The starting design is a 122-residue nanobody (VHH) modelled against the bacterial nucleoid-associated protein GH141_02815. Residues are numbered sequentially along each chain, not by an antibody scheme. All structures and binding effects are model predictions, and experiments might show otherwise.

Target sequence: MKQADLLRKAQEIQKKMADIMAAARGQAASGGGMVKAVADGNGTILKLKIEREVIDPEESQMLEDLVIAAVNEARRKAKQAAQAEVQKVIGIPFPGLF

Starting nanobody: QVQLVETGGGLVQAGGSLRLSCAASGNISDFIFMGWYRQAPGKQRELVAAITARGKKIYADSVQGRFTISRDNAKNAVYLQMNSLTPEDTAVYFCNAETLDRGRGGRLLEYWGQGTQVTVSS

Predicted complex (target, then binder):
């Protein structure tokens, strides 16, 4: 096999893994569903929805805590979903990949 | 470690009232969010009412004006007064509490009671 063919196949695998990470989704909620977050497998937050019922200037620290909880859990779920999809593609468990 | 125990469920005629209680084994002032959820057969669990650490009350649209949530920090308890009940309120009602575990990467810690059945007959 030529060196150029090996390099091209390695680049194809890397692109496929990058596509899997970007396509994976995780979502979570806190505050009884009043704060919702969506993340991708790279940890990027794609959506954050906060219901007006939990928006109160006198309780800003509570809202901050609800956002932290939802965002962090969404990111964990997205990473886990990406890892599971990578495992199906390559057939070998890679815990903590990326 | 926290345990939540619901009481006060039962059978009631339409238009009637029930009061649910949720007793906590831990200090409820440490929770950022406490509330009541319900689940009817074949449906997803939904938020009914919630109360924040500083006392703000939040209600689902379907129960606004009929249900009142309250808490008693001295008794470590949260209550749901349910008035003007209809058959559509029939469900298992669950007590829930949420806190943030900052020592574990900001993970949400959730605690759930076993649930109590509320049945509203026509």
């Amino acid at each position: 096999m030529k060196q150029a063919d090996l390099l091209r196949k390695a680049q194809e695998i890397q692109k496929k893994m990058a596509d899997i990470m970007a396509a994976a989704r995780g979502q979570a909620a806190s505050g009884g569903g009043m704060v919702k977050a969506v993340a991708d497998g790279n940890g990027t937050i794609l959506k954050l929805k906060i219901e007006r019922e939990v928006i109160d200037p006198e309780e800003s620290q509570m809202l901050e805590d609800l956002v932290i909880a939802a965002v962090n859990e969404a990111r964990r779920k997205a990473k886990q979903a990406a890892q599971a999809e990578v495992q199906k593609v390559i057939g070998i468990p890679f815990p903590g990949l990326f | 470690q926290v345990q939540l125990v619901e009481t006060g469920g039962g059978l009631v005629q339409a238009g009637g009232s029930l009061r649910l209680s949720c007793a906590a084994s831990g200090n409820i002032s440490d929770f950022i969010f406490m509330g009541w959820y319900r689940q009817a057969p074949g449906k997803q669990r939904e938020l009914v009412a919630a109360i924040t650490a500083r006392g703000k009350k939040i209600y689902a649209d379907s129960v606004q004006g009929r249900f009142t949530i309250s808490r008693d920090n001295a008794k470590n308890a949260v209550y749901l007064q349910m008035n003007s009940l209809t058959p559509e309120d029939t469900a298992v009602y669950f007590c829930n509490a949420e806190t943030l575990d900052r020592g574990r990467g900001g993970r949400l810690l959730e605690y759930w009671g076993q649930g109590t059945q509320v049945t509203v007959s026509s």

The nanobody covers a target loop containing G31 and G32 and the helical surface beside it. Its framework Y37 and CDR3 E98 hydrogen-bond to the loop's backbone, while CDR1 F33 rests on G31. CDR2 faces the target's acidic E53, D56 and E59, and the rest of CDR3 runs along the helix from D65 to R76. Each variant is built from, and compared with, the best design so far, called the reference.

## Variant 1: G55A

G55A adds a methyl group to a CDR2 glycine that has no steady target contact. Predicted affinity is essentially unchanged. The alanine only grazes target E59, probably too little contact to matter, and the starting design remains the reference.

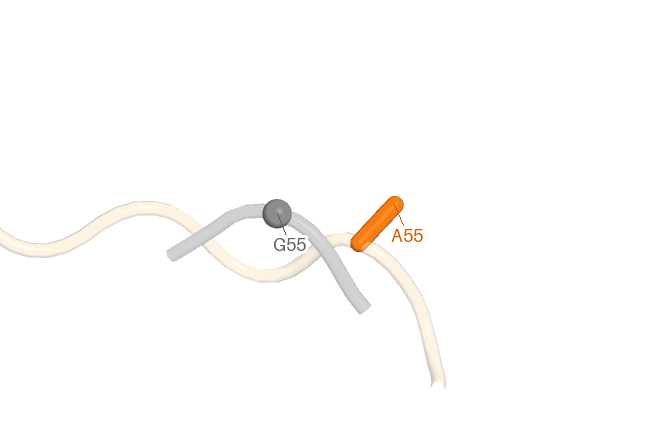
G55A, with no target residue near enough to draw; close-ups show old side chains in gray, new ones in orange and target residues in blue. In every panel, a dashed line is a polar contact in that particular model; the description keeps to bonds found in a majority of the models.

## Variant 2: R54W and E98Y

R54W replaces a CDR2 arginine lying against target E59. E98Y replaces the CDR3 glutamate that touches target S30 and hydrogen-bonds to the backbone of G31 and G32. The pair is predicted to destabilize the complex and is dropped. No reliable pose emerges. Losing a carboxylate suited to backbone NH groups is a plausible cause, although the bulky tryptophan could also contribute.

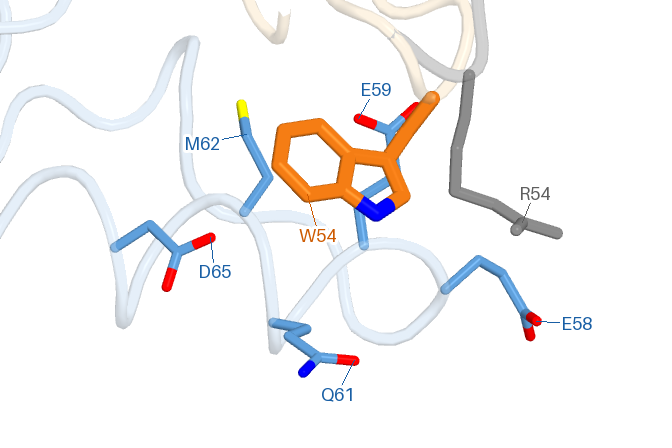
R54W, overlaid on the reference pose, near target E58, E59, Q61, M62 and D65.

## Variant 3: I32P and F33W

Both edits fall in CDR1, where I32 contacts target D65 and L66, and F33 contacts G31. The modelled interaction stays about as strong, so neither is kept. W33 spreads across target G31, M34, V54, M62 and L66, and binder R54 gains a hydrogen bond to the E58 backbone. P32, however, only brushes M62, so gains and losses may cancel.

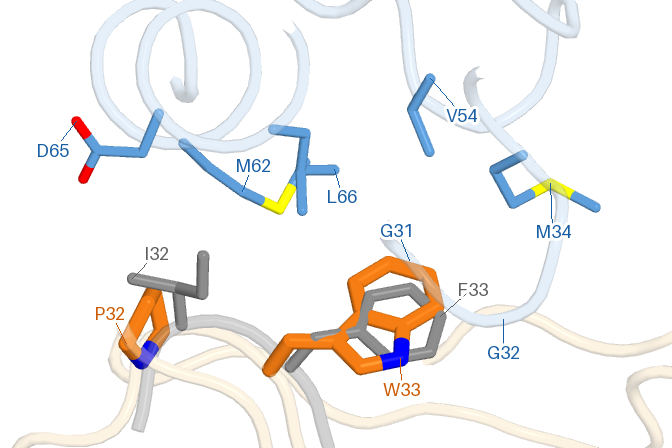
F33W and I32P with target G31, M34, V54, M62, D65 and L66.

## Variant 4: R54N and G105Y

R54N shortens the CDR2 side chain resting on target E59, and G105Y enlarges a CDR3 residue whose backbone hydrogen-bonds to target N72. The combination is predicted to be tolerated, without benefit, and is set aside. Y105 keeps the backbone bond, which needs no particular side chain. N54 scarcely reaches E59, and binder T52 loses its hydrogen bond to that glutamate.

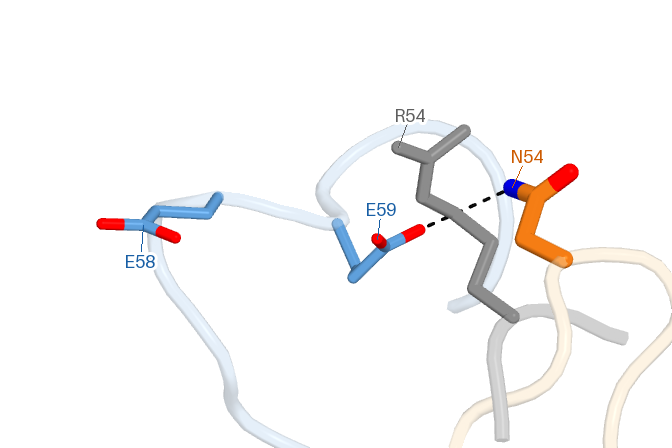
R54N beside target E58 and E59.

## Variant 5: F33W and L100F

F33W enlarges the CDR1 ring on target G31, while L100F alters a CDR3 leucine lying on target I68 and A69. Together they are expected to enhance affinity, and this variant becomes the reference. W33 adds contacts with target M34 and V54, and F100 adds D65, which binder I32 releases. Larger rings probably bury more nonpolar surface, though the gain cannot be assigned to either alone.

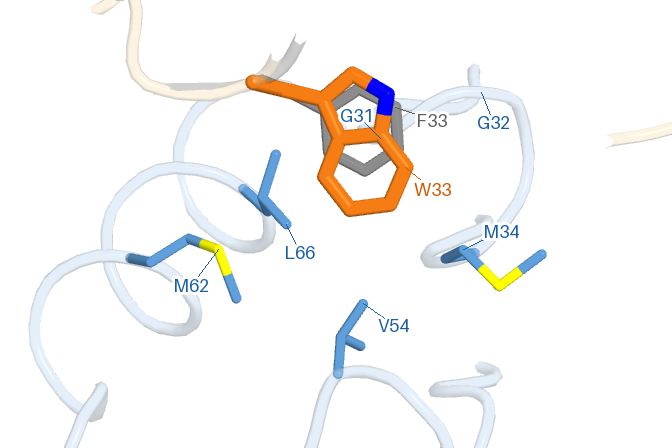
F33W among target G31, G32, M34, V54, M62 and L66.

## Variant 6: K56Y and F100Q

K56Y replaces a CDR2 lysine that touches target E59 and forms a salt bridge with target D56. F100Q removes the ring from target D65, I68 and A69. Predicted affinity hardly moves, and the reference stands. The pose shifts: Y56 hydrogen-bonds to D56 and contacts E59 and M62, while Q100 only skims A69 and N72. Binder W33, L47 and I58 gain contacts with target L66, E53 and M62, respectively, perhaps offsetting the lost T52–E59 and R102–D65 binder–target bonds.

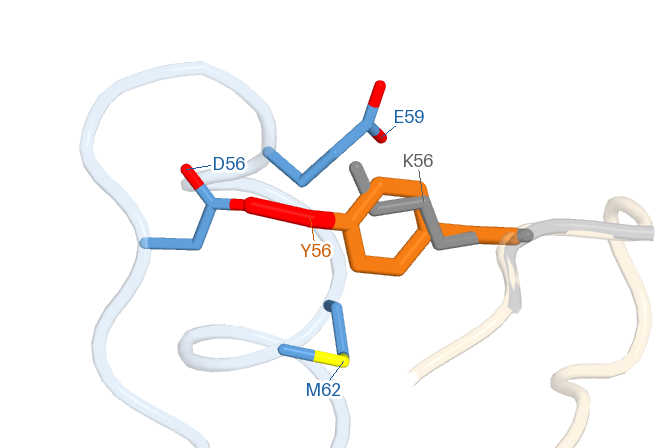
K56Y with target D56, E59 and M62, the reference binder overlaid on the new pose.

## Variant 7: F100N

F100N alone puts a small amide in place of the CDR3 ring covering target D65, I68 and A69. The modelled interaction gets weaker, and F100 stays. N100 makes only marginal contact with D65. The lost helix packing is apparently not made up by a new contact between framework W112 and target G32.

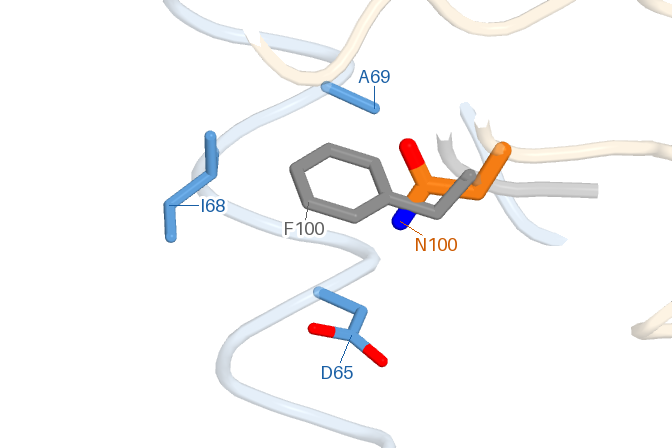
F100N facing target D65, I68 and A69.

## Variant 8: F100I

F100I exchanges the same ring, on target D65, I68 and A69, for a branched aliphatic side chain. The edit is predicted to be neutral and is not adopted. I100 has no steady target contact, but binder W33, L47 and I58 gain the same contacts as in variant 6. The ring therefore seems dispensable when the interface repacks elsewhere.

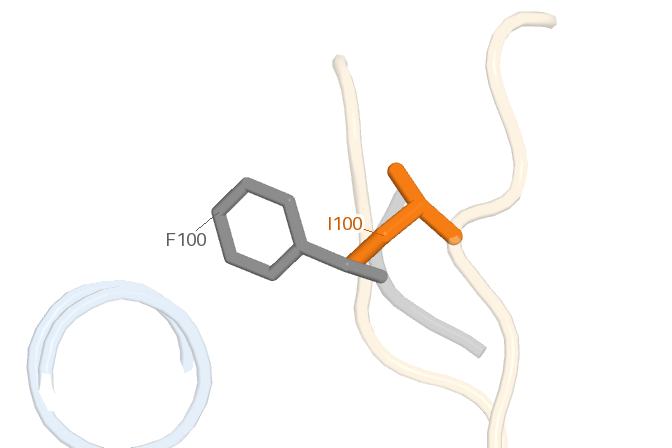
F100I, with the reference binder overlaid on the new pose and no target residue near enough to draw.

## Variant 9: W33Q and G106M

W33Q replaces the CDR1 indole on target G31, M34 and V54. G106M adds a side chain where CDR3 lightly touches target I68, A69 and N72. Predicted affinity decreases sharply, and both edits are discarded. The model finds no dependable pose. Glutamine probably covers the nonpolar patch poorly, but crowding by methionine cannot be excluded.

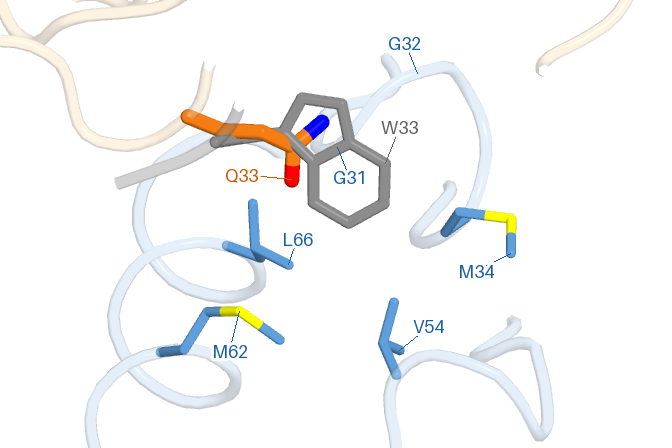
W33Q with target G31, G32, M34, V54, M62 and L66.

## Variant 10: W33R

W33R places a charged side chain where the binder's indole meets target G31, M34 and V54. This single edit is predicted to be severely damaging, so W33 is retained. Again the pose is uncertain. A guanidinium group is likely costly to bury among methionine, valine and leucine side chains.

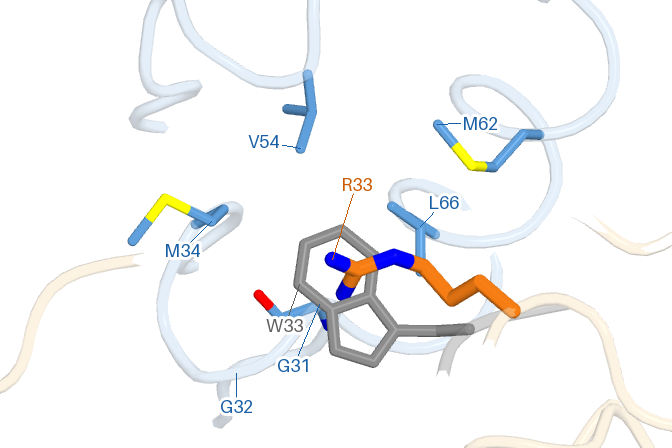
W33R with target G31, G32, M34, V54, M62 and L66.

## Variant 11: E98D and G106R

In CDR3, E98D shortens the acid bonded to the backbone of target G31 and G32, and G106R replaces the glycine skimming I68, A69 and N72. No appreciable change in affinity is expected, and the reference is unchanged. D98 touches S30 and keeps only the G31 bond, while R106 finds no steady partner. Three hydrogen bonds or salt bridges are lost elsewhere, but binder W33, L47 and I58 again gain packing, which may compensate.

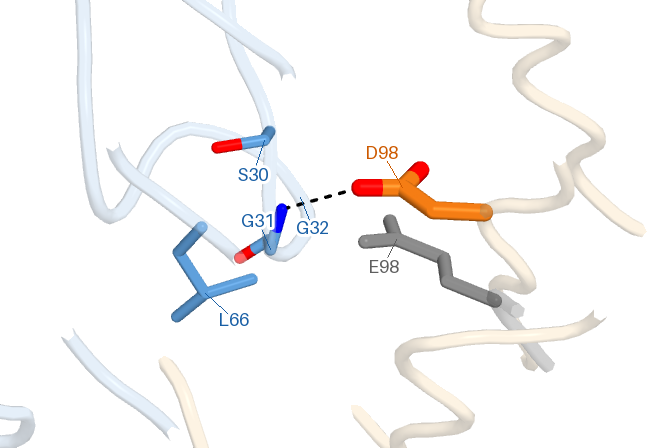
E98D near target S30, G31, G32 and L66.

## Variant 12: R54K and R102Y

R54K changes the CDR2 arginine on target E59, and R102Y removes the CDR3 salt bridge to target D65. The complex is predicted to be about equally stable, and neither edit is carried forward. K54 grazes target Q61, Y102 has no lasting contact, and the same repacking of binder W33, L47 and I58 appears. The salt bridge thus seems inessential.

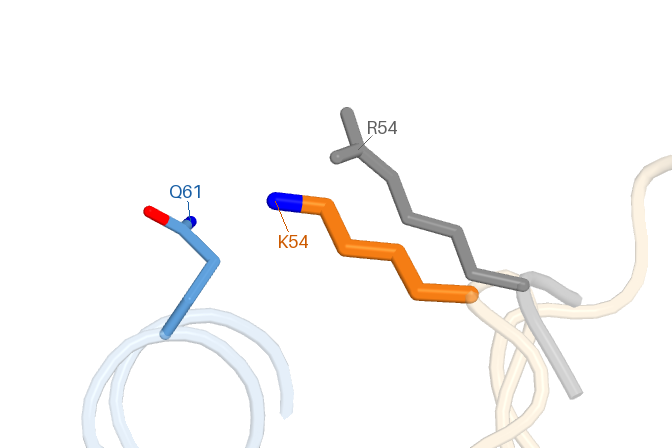
R54K near target Q61, with the reference binder overlaid on the new pose.

## Variant 13: E98Q and F100L

E98Q neutralizes the CDR3 acid bonded to target G31 and G32, while F100L restores the original leucine opposite D65, I68 and A69. The pair is expected to reduce affinity and is rejected. Q98 touches S30 and retains only the G31 bond, L100 barely reaches I68, and binder G105 loses its bond to target N72. Since aspartate was tolerated with the same single bond, charge at 98 may matter, but the two edits are not separated.

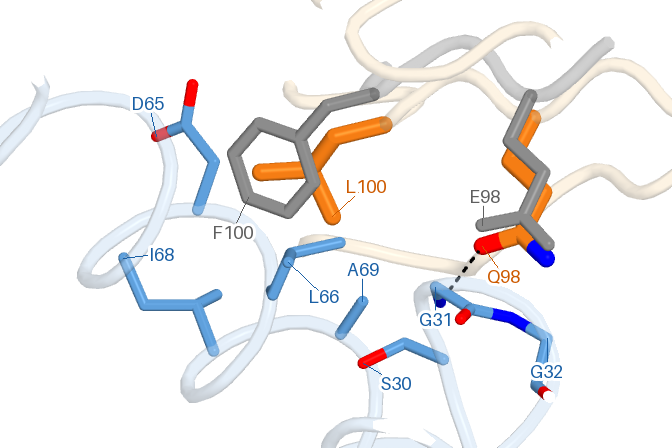
E98Q and F100L with target S30, G31, G32, D65, I68 and A69.

## Variant 14: R54K and D101S

R54K, at the CDR2 contact with target E59, is paired with D101S, at a CDR3 position lacking steady target contact. Predicted affinity remains level, and the reference holds. K54 rests on E59 much as arginine did, and S101 stays unengaged, consistent with the neutral result.

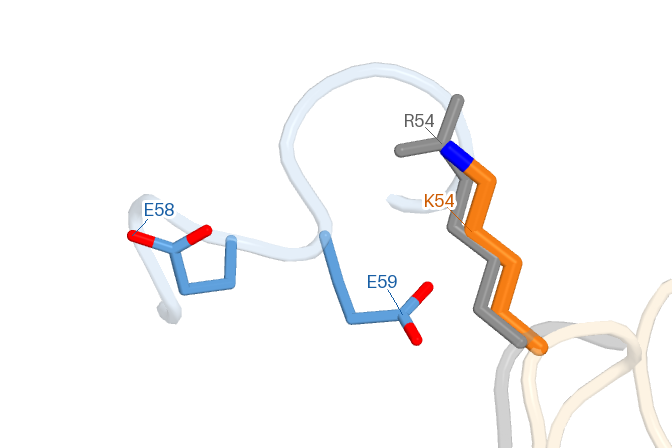
R54K beside target E58 and E59.

## Variant 15: W33Y

W33Y substitutes a phenol for the CDR1 indole on target G31, M34 and V54. The edit is predicted to destabilize the complex and is not kept. With no trustworthy pose, the reason is tentative: tyrosine covers less surface and may bring a hydroxyl into nonpolar surroundings. Aromaticity alone appears insufficient.

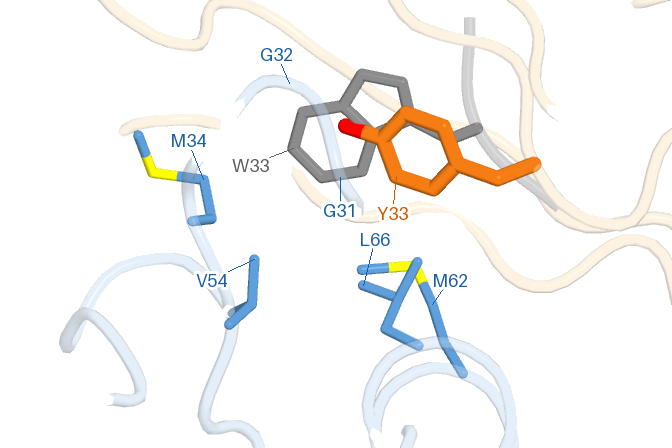
W33Y with target G31, G32, M34, V54, M62 and L66.

## Variant 16: R54N and L108V

R54N shortens the CDR2 residue on target E59, and L108V trims the CDR3 leucine spanning target S30 and A69. The modelled interaction weakens, leaving the reference in place. In a shifted pose, V108 keeps only A69 and N54 brushes Q61 and D65. R54N was tolerated in variant 4, which casts suspicion on the shorter valine, although the backgrounds differ.

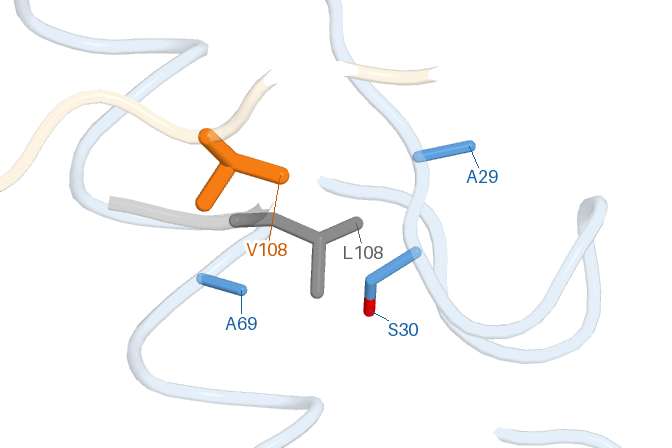
L108V near target A29, S30 and A69.

## Variant 17: R54K and K56T

Both edits lie in CDR2, where R54 touches target E59, and K56 touches E59 and forms a salt bridge with target D56. Predicted affinity increases, making this the new reference. T56 packs against E59 and hydrogen-bonds to it, as binder T52 gives up its own bond, while K54 only grazes Q61. Binder W33, L47 and I58 repack as before. The short hydroxyl side chain plausibly suits E59, and R54K brought no gain in other pairings, but K56T is not tested alone.

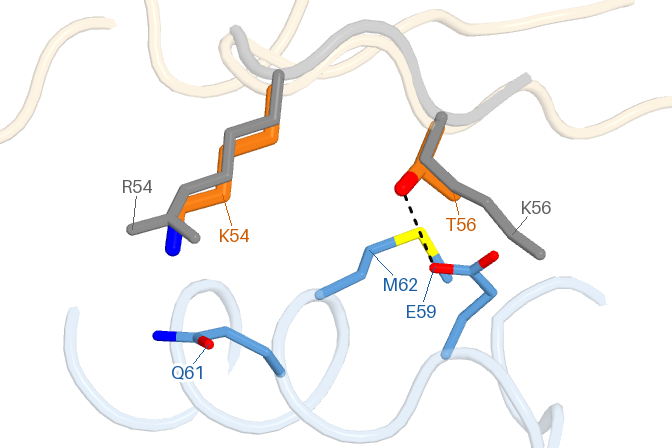
K56T and R54K with target E59, Q61 and M62, the previous binder overlaid on the new pose.

## Variant 18: I32D

I32D introduces an acid at a CDR1 position that now barely reaches target A69. It is predicted to be strongly advantageous and is adopted. D32 itself has no steady target contact. Binder F100 trades target I68 for D65 and L66, G106 gains a backbone-to-backbone hydrogen bond with target E73, and W33 leaves M34 and V54. The effect may be indirect, through loop positioning, but these contacts do not explain its size.

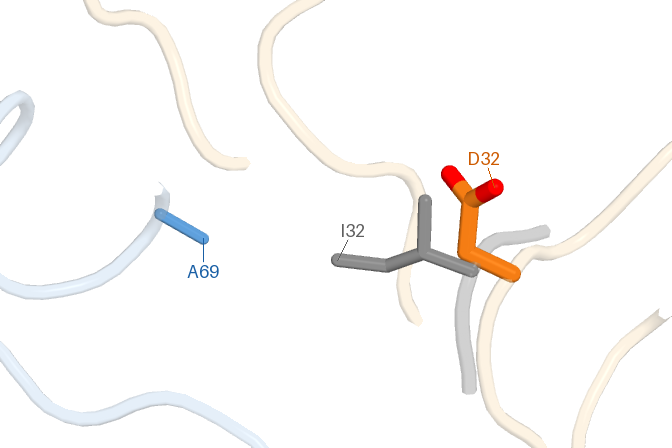
I32D near target A69.

## Final design and target preferences

Variant 18 is the best design overall. It carries I32D, F33W, R54K, K56T and L100F, has a confidently modelled interface, and is predicted to bind much more strongly than the starting nanobody.

Final sequence: QVQLVETGGGLVQAGGSLRLSCAASGNISDFDWMGWYRQAPGKQRELVAAITAKGTKIYADSVQGRFTISRDNAKNAVYLQMNSLTPEDTAVYFCNAETFDRGRGGRLLEYWGQGTQVTVSS

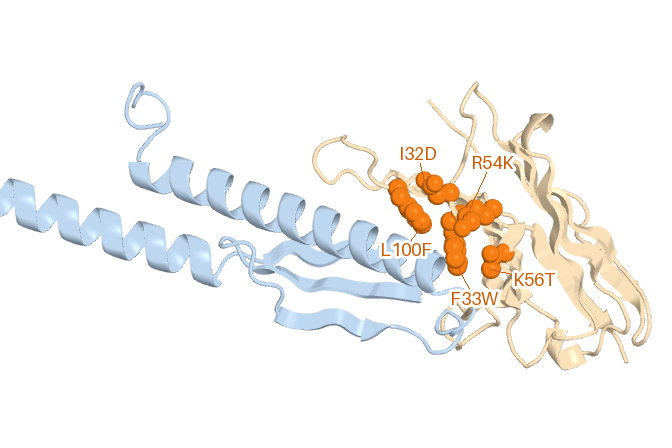
The final complex, with the target in pale blue, the binder in pale orange and side chains that differ from the start as orange spheres.

The predictions favor a binder that grips the backbone of the target's G31–G32 loop and covers the nonpolar surface beside it. Binder Y37 and an acid at 98 supply the hydrogen bonds, while tryptophan at 33 lies on target G31, M62 and L66. Binder L47 covers target M34 and E53, and T52 and I58 meet M62. Along the helix, the favored arrangement has binder F100 on target D65, L66 and A69, though isoleucine is tolerated, with L108 bridging S30 and E73 and the CDR3 backbone bonding to E73.

At the edges, the predictions favor aspartate at binder position 32 and, in combination with K54, threonine at 56 to hydrogen-bond with target E59. Salt bridges to target D56 and D65 appear optional. The edits to avoid are arginine or tyrosine at binder position 33 and asparagine at 100. Glutamine at 33, an uncharged residue at 98 and valine at 108 also look unfavorable, although each appears only alongside another edit.